Researcher: The target is the class Ib ribonucleoside-diphosphate reductase assembly flavoprotein NrdI.

Target sequence: MTKEERPMIVYFSGTGQTKRLVEKINNGSFEVMRMKTGNEEIKRPYILITPTYMKGEIPKQVQKFINNNHAPKEVIGTGNRQWGQYFCGASKQIAEMFKIPLIAKIEQSGHFNEVNSIKEYFTTEYKVSY

Starting nanobody, numbered sequentially along the chain: EVQLVESGGGVVQPGGSLRLSCAASGFTFRKYEMSWVRQAPGKGPEWVSSISAVPANTMYADSVKGRFTISRDNSKNTLYLQMNSLRPEDTALYYCAKDLYGNVEGARSSQGTLVTVSS

Computed backbone of the complex, before any changes:
Amino acid sequence: MTKEERPMIVYFSGTGQTKRLVEKINNGSFEVMRMKTGNEEIKRPYILITPTYMKGEIPKQVQKFINNNHAPKEVIGTGNRQWGQYFCGASKQIAEMFKIPLIAKIEQSGHFNEVNSIKEYFTTEYKVSY
Amino acid sequence: EVQLVESGGGVVQPGGSLRLSCAASGFTFRKYEMSWVRQAPGKGPEWVSSISAVPANTMYADSVKGRFTISRDNSKNTLYLQMNSLRPEDTALYYCAKDLYGNVEGARSSQGTLVTVSS
């Protein structure tokens, strides 16, 4: 499977935690877009990686992006477990809205086991070699 | 089409154990959070446990923590619930759900498997 045959990774990162997760899981096998404003356009299938704000709030840039583009193929959420039931609430809402998989809920930039689990998933699903 | 088939229910005494299975088809099982929900006679549905997709993180209702263990086998498209130290109040129809995300209303898409705990 070539880079062009894989979905793109599209992510938003406010504090840098999601950016660090993407850096840990991407070895150059995916084309990556960092969302800045939410006005960005995408034509290819993509994996959305998004943090959650406050009590499950979708970042405004992410809300704008998903309003103006086709649905993601799947979603990965980042968040902080101290929020309990609201942990990764943004990605949960997006997955429910579009009826797509929420494949992973990751604490901050990802613990070692979380990162390895995503890498194993990408190896199986998208034939990524690490 | 999505199909979920539960099995493993039965009649047990308090303190007993049962293992429930949920065979899944019609969707990419490994990509979805899966849940167990139960409905006791004359009551509304109650969320029991969930297991996320990647990594497979588990969550439990307070009423079952320490007694029940959820697990999945992605190679067999099967979800499990190991129920130990069963109590009469665990008596219910148990069913599995795909991508529930805390929304138990309207979640049932299967027959379920009956668990009866009686002295």

Modeller: Every structure and binding outcome here is computed rather than measured.

Researcher: What happens on changing the binder's serine 52 to glycine?

Modeller: Predicted affinity increases, and this mutant becomes the baseline. Neither serine nor glycine keeps a steady hold on the target, so contacts at this position don't explain the gain.

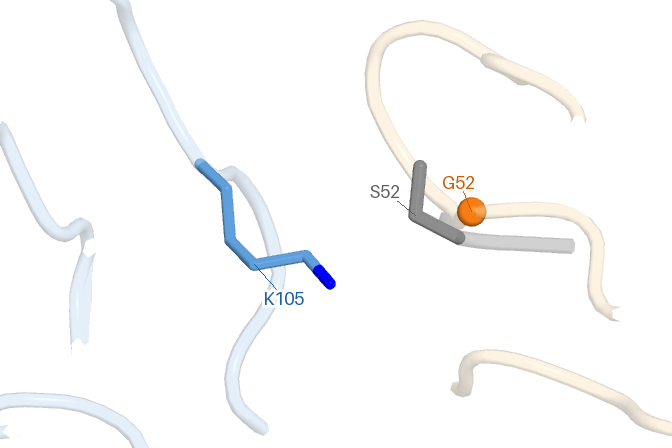
Serine 52 to glycine is shown with target Lys105, with the old side chain in gray, the new in orange and target residues in blue. These views use one predicted model apiece and draw its polar contacts as dashes; the description keeps to bonds found in a majority of the models.

Researcher: How about arginine 30 to lysine with tyrosine 101 to leucine?

Modeller: That pair is predicted to bind far worse and is dropped. In the baseline, Arg30 forms a salt bridge with target Glu125, and Tyr101 rests against target Glu96. The mutant cannot be placed reliably on the target. Lysine keeps the charge with less reach, and leucine lacks the aromatic ring, so either could contribute.

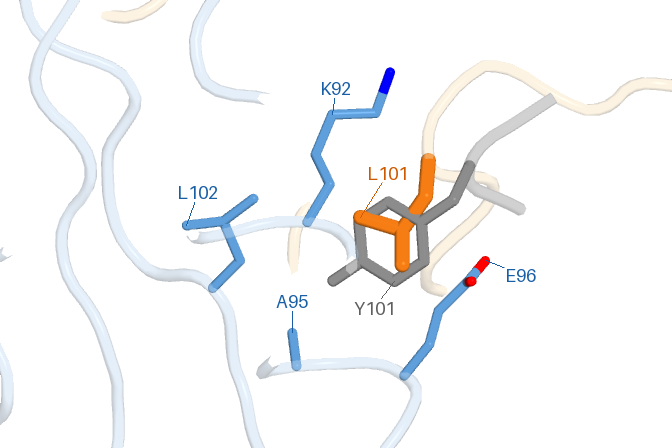
Tyrosine 101 to leucine is shown with target Lys92, Ala95, Glu96 and Leu102.

Researcher: And proline 55 to serine?

Modeller: Predicted affinity is lower, so proline stays. Its ring lies against Glu114 and Ser117 on a target helix, whereas serine makes no lasting contact. Losing that packing, or proline's stiffening of the binder loop, may be the cost in this baseline.

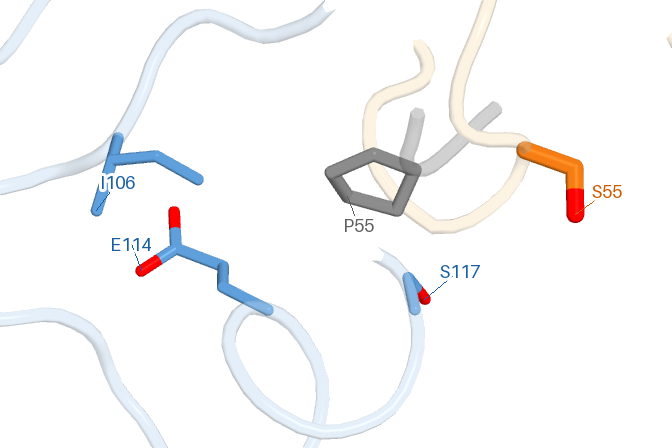
Proline 55 to serine is shown with target Ile106, Glu114 and Ser117.

Researcher: What about threonine 58 to isoleucine with tyrosine 101 to histidine?

Modeller: The calculation favors this mutant, and both changes carry forward. Position 58 has no stable contact before or after. His101 trades tyrosine's contact with target Glu96 for packing against target Lys92 and Leu102 and a hydrogen bond to target Lys105. Its smaller ring, with a nitrogen that can accept a hydrogen bond, plausibly suits this spot, though the pairing prevents assigning credit.

Elsewhere, binder Val54 gains contact with target Ala104 but loses its backbone hydrogen bond to Ile103. Binder Ala56 takes over from Pro55 against target Glu114 and gains a backbone hydrogen bond to Ser117, while binder Lys31 leaves target Tyr121.

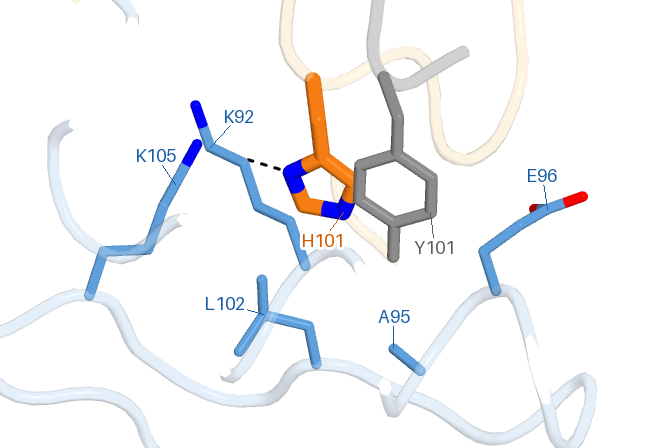
Tyrosine 101 to histidine is shown with target Lys92, Glu96, Leu102 and Lys105.

Researcher: What comes of tyrosine 32 to valine with asparagine 57 to leucine?

Modeller: Predicted affinity decreases sharply, and the baseline stands. Tyr32 normally leans on target Pro101, while Asn57 lies against target Lys105 and hydrogen bonds to its backbone. No dependable complex emerges for the mutant. Valine offers less surface than tyrosine, and leucine's side chain cannot hydrogen bond, so both are possible causes.

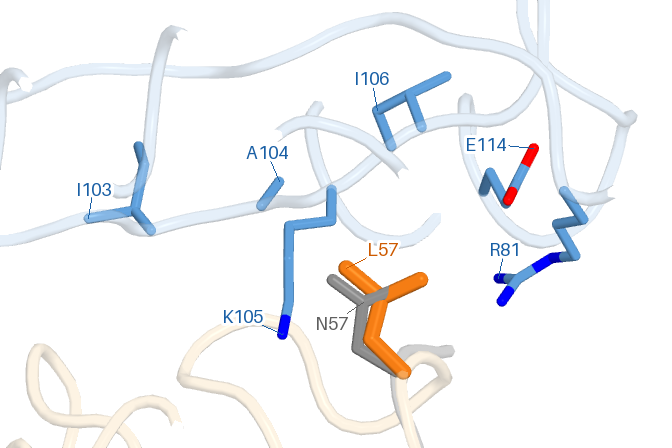
Asparagine 57 to leucine is shown with target Arg81, Ala104 and Lys105.

Researcher: And alanine 53 to arginine with valine 54 to isoleucine?

Modeller: This mutant is far inferior by the score and is set aside. Baseline Ala53 sits against target Ile103, and Val54 nestles among target Ala104, Ser117, Ile118 and Tyr121. The mutant's placement is uncertain. A long, charged arginine may fit poorly where a methyl group meets a hydrophobic residue, but its effect isn't isolated.

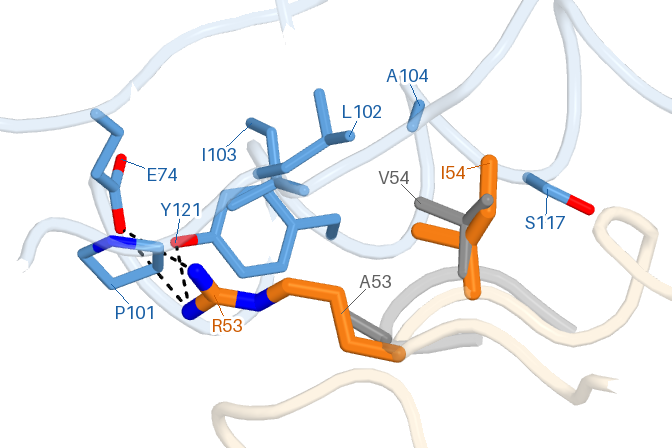
Alanine 53 to arginine and valine 54 to isoleucine are shown with target Ile103, Ala104, Ser117 and Tyr121.

Researcher: How does alanine 53 to phenylalanine fare with proline 55 to tyrosine?

Modeller: It is strongly disfavored by the calculation, so neither is kept. Ala53 and Pro55 are compact residues touching target Ile103 and Ser117, respectively. Aromatic rings might crowd this stretch, although there is no trustworthy arrangement of the mutant to confirm that.

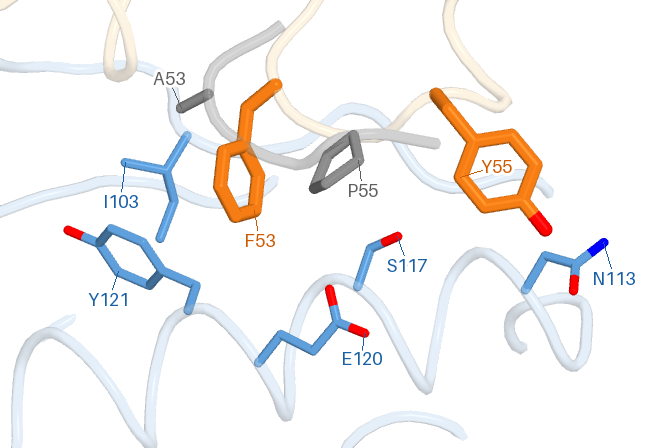
Alanine 53 to phenylalanine and proline 55 to tyrosine are shown with target Ile103, Ser117, Glu120 and Tyr121.

Researcher: What about alanine 56 to threonine alone?

Modeller: Predicted affinity is much lower, and alanine stays. Ala56 fits against target Asn113 and Glu114, with its backbone hydrogen bonded to Ser117. Threonine only grazes those residues. Binder Pro55 also loses target Ser117, and binder His101 loses its hydrogen bond to Lys105, although binder Val54 regains its backbone bond to Ile103. The branched side chain probably keeps the loop from settling against the target helix.

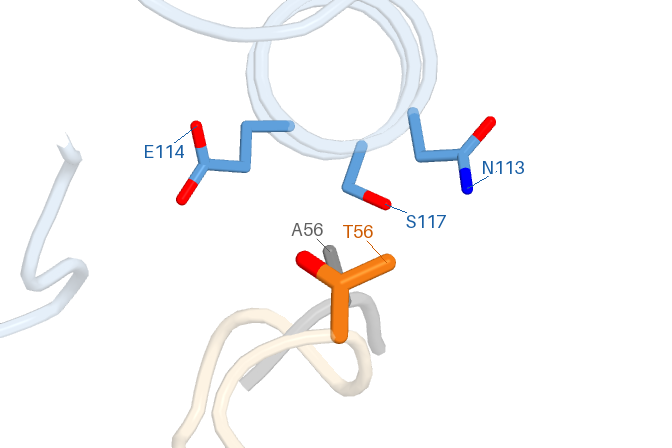
Alanine 56 to threonine is shown with target Asn113, Glu114 and Ser117.

Researcher: And valine 54 to isoleucine with proline 55 to glutamine?

Modeller: This mutant is predicted to bind better and becomes the baseline. Ile54 meets the same target residues as valine: Ala104, Ser117, Ile118 and Tyr121. Gln55 only brushes target Ser117, where proline packed. Isoleucine's extra carbon may fill the largely hydrophobic patch more fully, but the contacts don't establish which change helps.

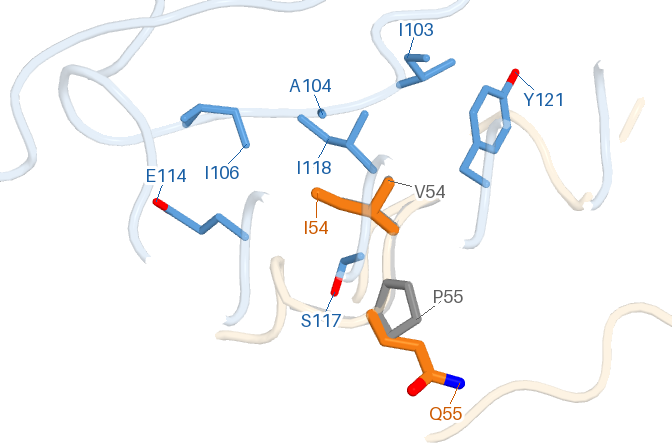
Valine 54 to isoleucine and proline 55 to glutamine are shown with target Ala104, Ser117, Ile118 and Tyr121.

Researcher: What follows from isoleucine 54 to valine with histidine 101 to tyrosine?

Modeller: Predicted affinity decreases, leaving the baseline in place. Valine covers the same patch and adds a backbone hydrogen bond to target Ile103. Tyrosine keeps target Leu102 but lacks histidine's packing with Lys92 and hydrogen bond to Lys105. Those losses, the smaller residue at 54, or both may outweigh the added bond.

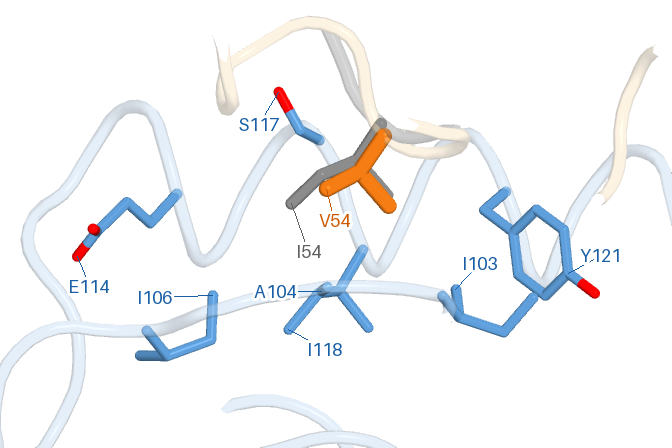
Isoleucine 54 to valine is shown with target Ile103, Ala104, Ser117, Ile118 and Tyr121.

Researcher: And glutamine 55 to proline with histidine 101 to tyrosine?

Modeller: That is inferior by the score and isn't kept. Glutamine skims target Ser117, and proline merely skims Ser117 and Glu120. Tyrosine lies against target Lys92, Glu96 and Leu102, again without the hydrogen bond to Lys105. The repeated loss suggests histidine's bond matters, though neither mutant tests it alone.

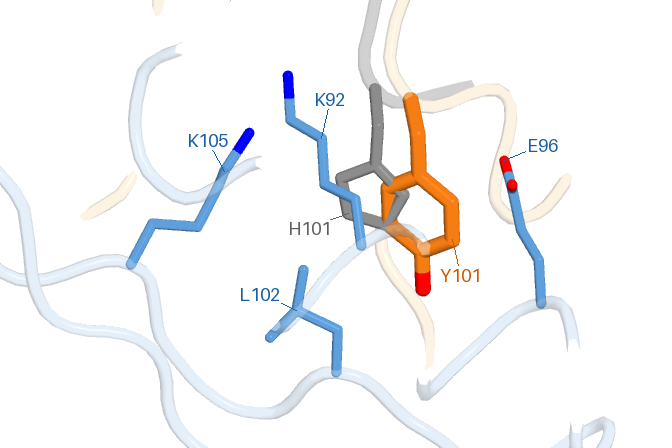
Histidine 101 to tyrosine is shown with target Lys92, Glu96, Leu102 and Lys105.

Researcher: How about glutamate 33 to tryptophan with alanine 53 to aspartate?

Modeller: The calculation heavily disfavors it, so the baseline holds. The mutant finds no convincing position on the target. Tryptophan cannot replace Glu33's salt bridge to target Lys105, and aspartate would bring a charge to where Ala53 meets hydrophobic target Ile103. Either could be costly.

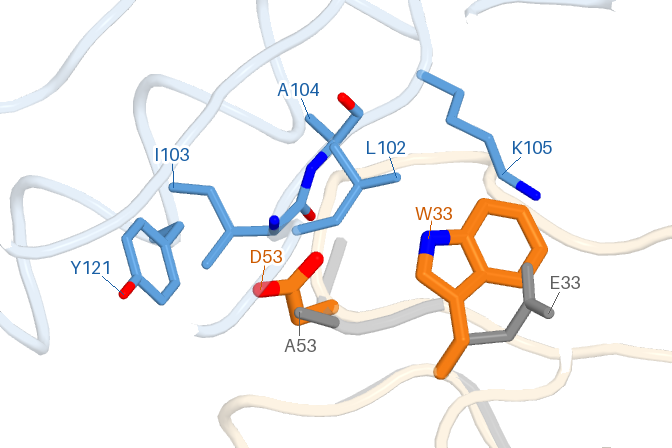
Glutamate 33 to tryptophan and alanine 53 to aspartate are laid onto the earlier design's pose, with target Ile103, Ala104 and Lys105.

Researcher: What about tyrosine 32 to arginine with asparagine 57 to histidine?

Modeller: Predicted affinity is far lower, and both are discarded. Arg32 keeps tyrosine's contact with target Pro101, adds packing with Ile100, and hydrogen bonds to the target backbone at Lys99 and Ile100. His57 preserves asparagine's interactions with target Lys105 and adds Ala104. These local contacts don't explain the drop. It may reflect losses elsewhere: binder Ala56 leaves target Asn113, and binder His101 no longer hydrogen bonds to Lys105.

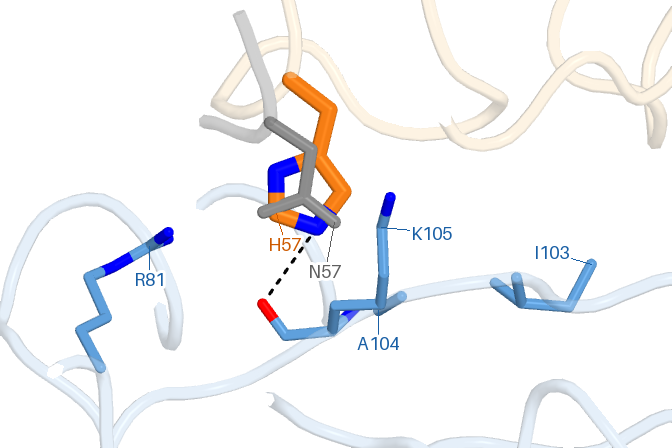
Asparagine 57 to histidine is shown with target Arg81, Ile103, Ala104 and Lys105.

Researcher: And arginine 30 to tyrosine with alanine 56 to valine?

Modeller: The mutant is predicted to bind much worse, so the baseline remains. Tyr30 touches target Tyr121 and Glu125, replacing the salt bridge to Glu125 with a hydrogen bond. Val56 meets target Glu114 and Ser117 but lacks alanine's Asn113 contact and backbone bond to Ser117. Binder Ile54 loses target Tyr121 while gaining a backbone bond to Ile103. Valine branches like threonine, which again suggests little room at 56, though the lost charge at 30 may also count.

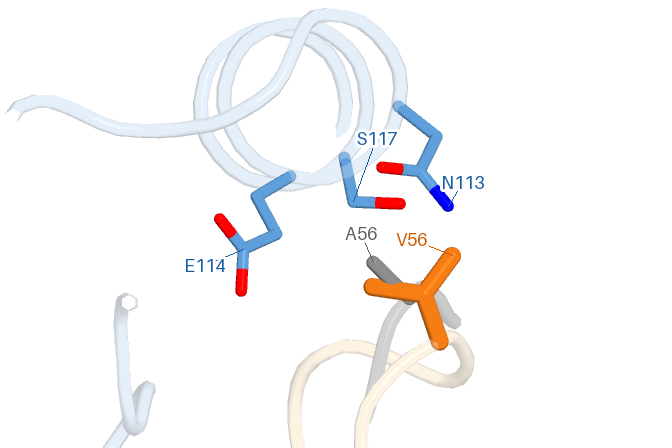
Alanine 56 to valine is shown with target Asn113, Glu114 and Ser117.

Researcher: What does alanine 53 to proline do with isoleucine 54 to phenylalanine?

Modeller: Predicted affinity decreases steeply, and neither carries forward. The baseline's packing against target Ile103 and the patch around Ile118 gives way to an unreliable placement. Proline may distort the loop, or phenylalanine may be too bulky for the patch.

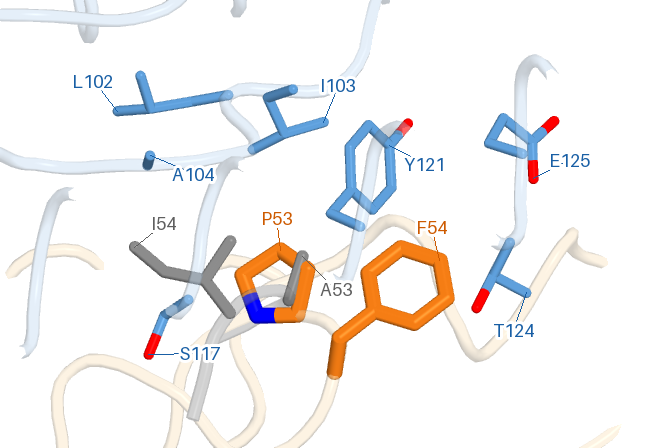
Alanine 53 to proline and isoleucine 54 to phenylalanine are laid onto the earlier design's pose, with target Ile103, Ala104, Ser117 and Tyr121.

Researcher: How about alanine 53 to arginine with glutamine 55 to glutamate?

Modeller: By the score it is far inferior, and it is dropped. Its modelled position is too doubtful to assign contacts. Since Gln55 hardly reaches target Ser117, disturbing Ala53's fit against target Ile103 seems the likelier cause, but glutamate's charge could contribute.

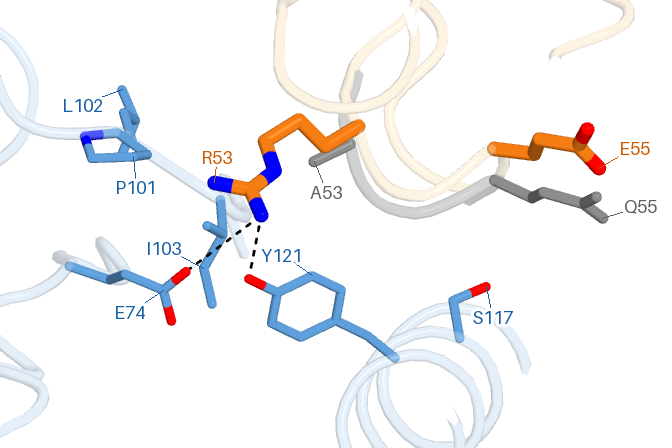
Alanine 53 to arginine and glutamine 55 to glutamate are shown with target Glu74, Ile103, Ser117 and Tyr121.

Researcher: And glycine 102 to leucine?

Modeller: Predicted affinity is essentially unchanged, so glycine stays. Neither residue engages the target consistently, which may be why the extra bulk matters little.

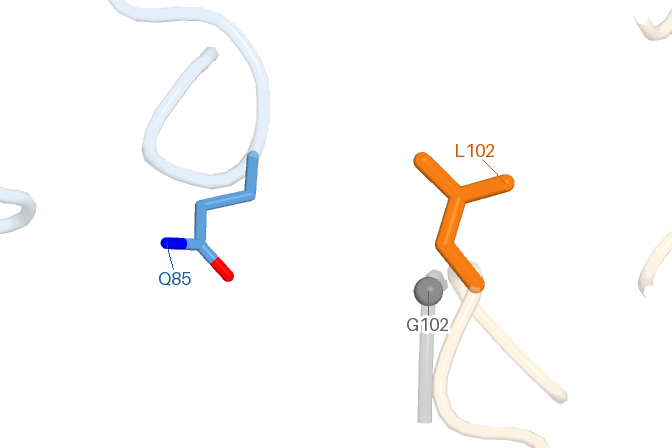
Glycine 102 to leucine is shown with target Gln85.

Researcher: Which design is best overall?

Modeller: It combines serine 52 to glycine, valine 54 to isoleucine, proline 55 to glutamine, threonine 58 to isoleucine and tyrosine 101 to histidine. It is predicted to bind far better than the start, with a confidently modelled interface.

Final sequence: EVQLVESGGGVVQPGGSLRLSCAASGFTFRKYEMSWVRQAPGKGPEWVSSIGAIQANIMYADSVKGRFTISRDNSKNTLYLQMNSLRPEDTALYYCAKDLHGNVEGARSSQGTLVTVSS

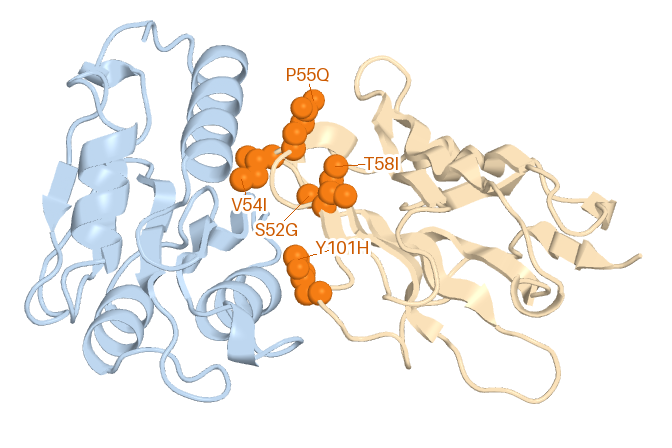
The final complex has the target in pale blue and the binder in pale orange, with side chains that differ from the start as orange spheres.

Researcher: What does this target want from a binder?

Modeller: The predictions favor a closely fitting loop, with small Ala53 against target Ile103, aliphatic Ile54 among target Ala104, Ser117, Ile118 and Tyr121, and small Ala56 bringing its backbone to target Ser117. Around target Lys105, they favor polar partners: acidic Glu33 for a salt bridge, and Asn57 and His101 for hydrogen bonds. The binder's basic Arg30 and Lys31 pair with target Glu125, Lys31 also pairs with target Glu74, and aromatic Tyr32 covers target Pro101.

The clearest thing to avoid is a branched side chain at 56. Bulk, charge or proline at 53 also fares poorly in the predictions, as does removing the salt bridge at 30 or 33, though always alongside another change. Extra local contacts need not raise predicted affinity when contacts elsewhere are lost.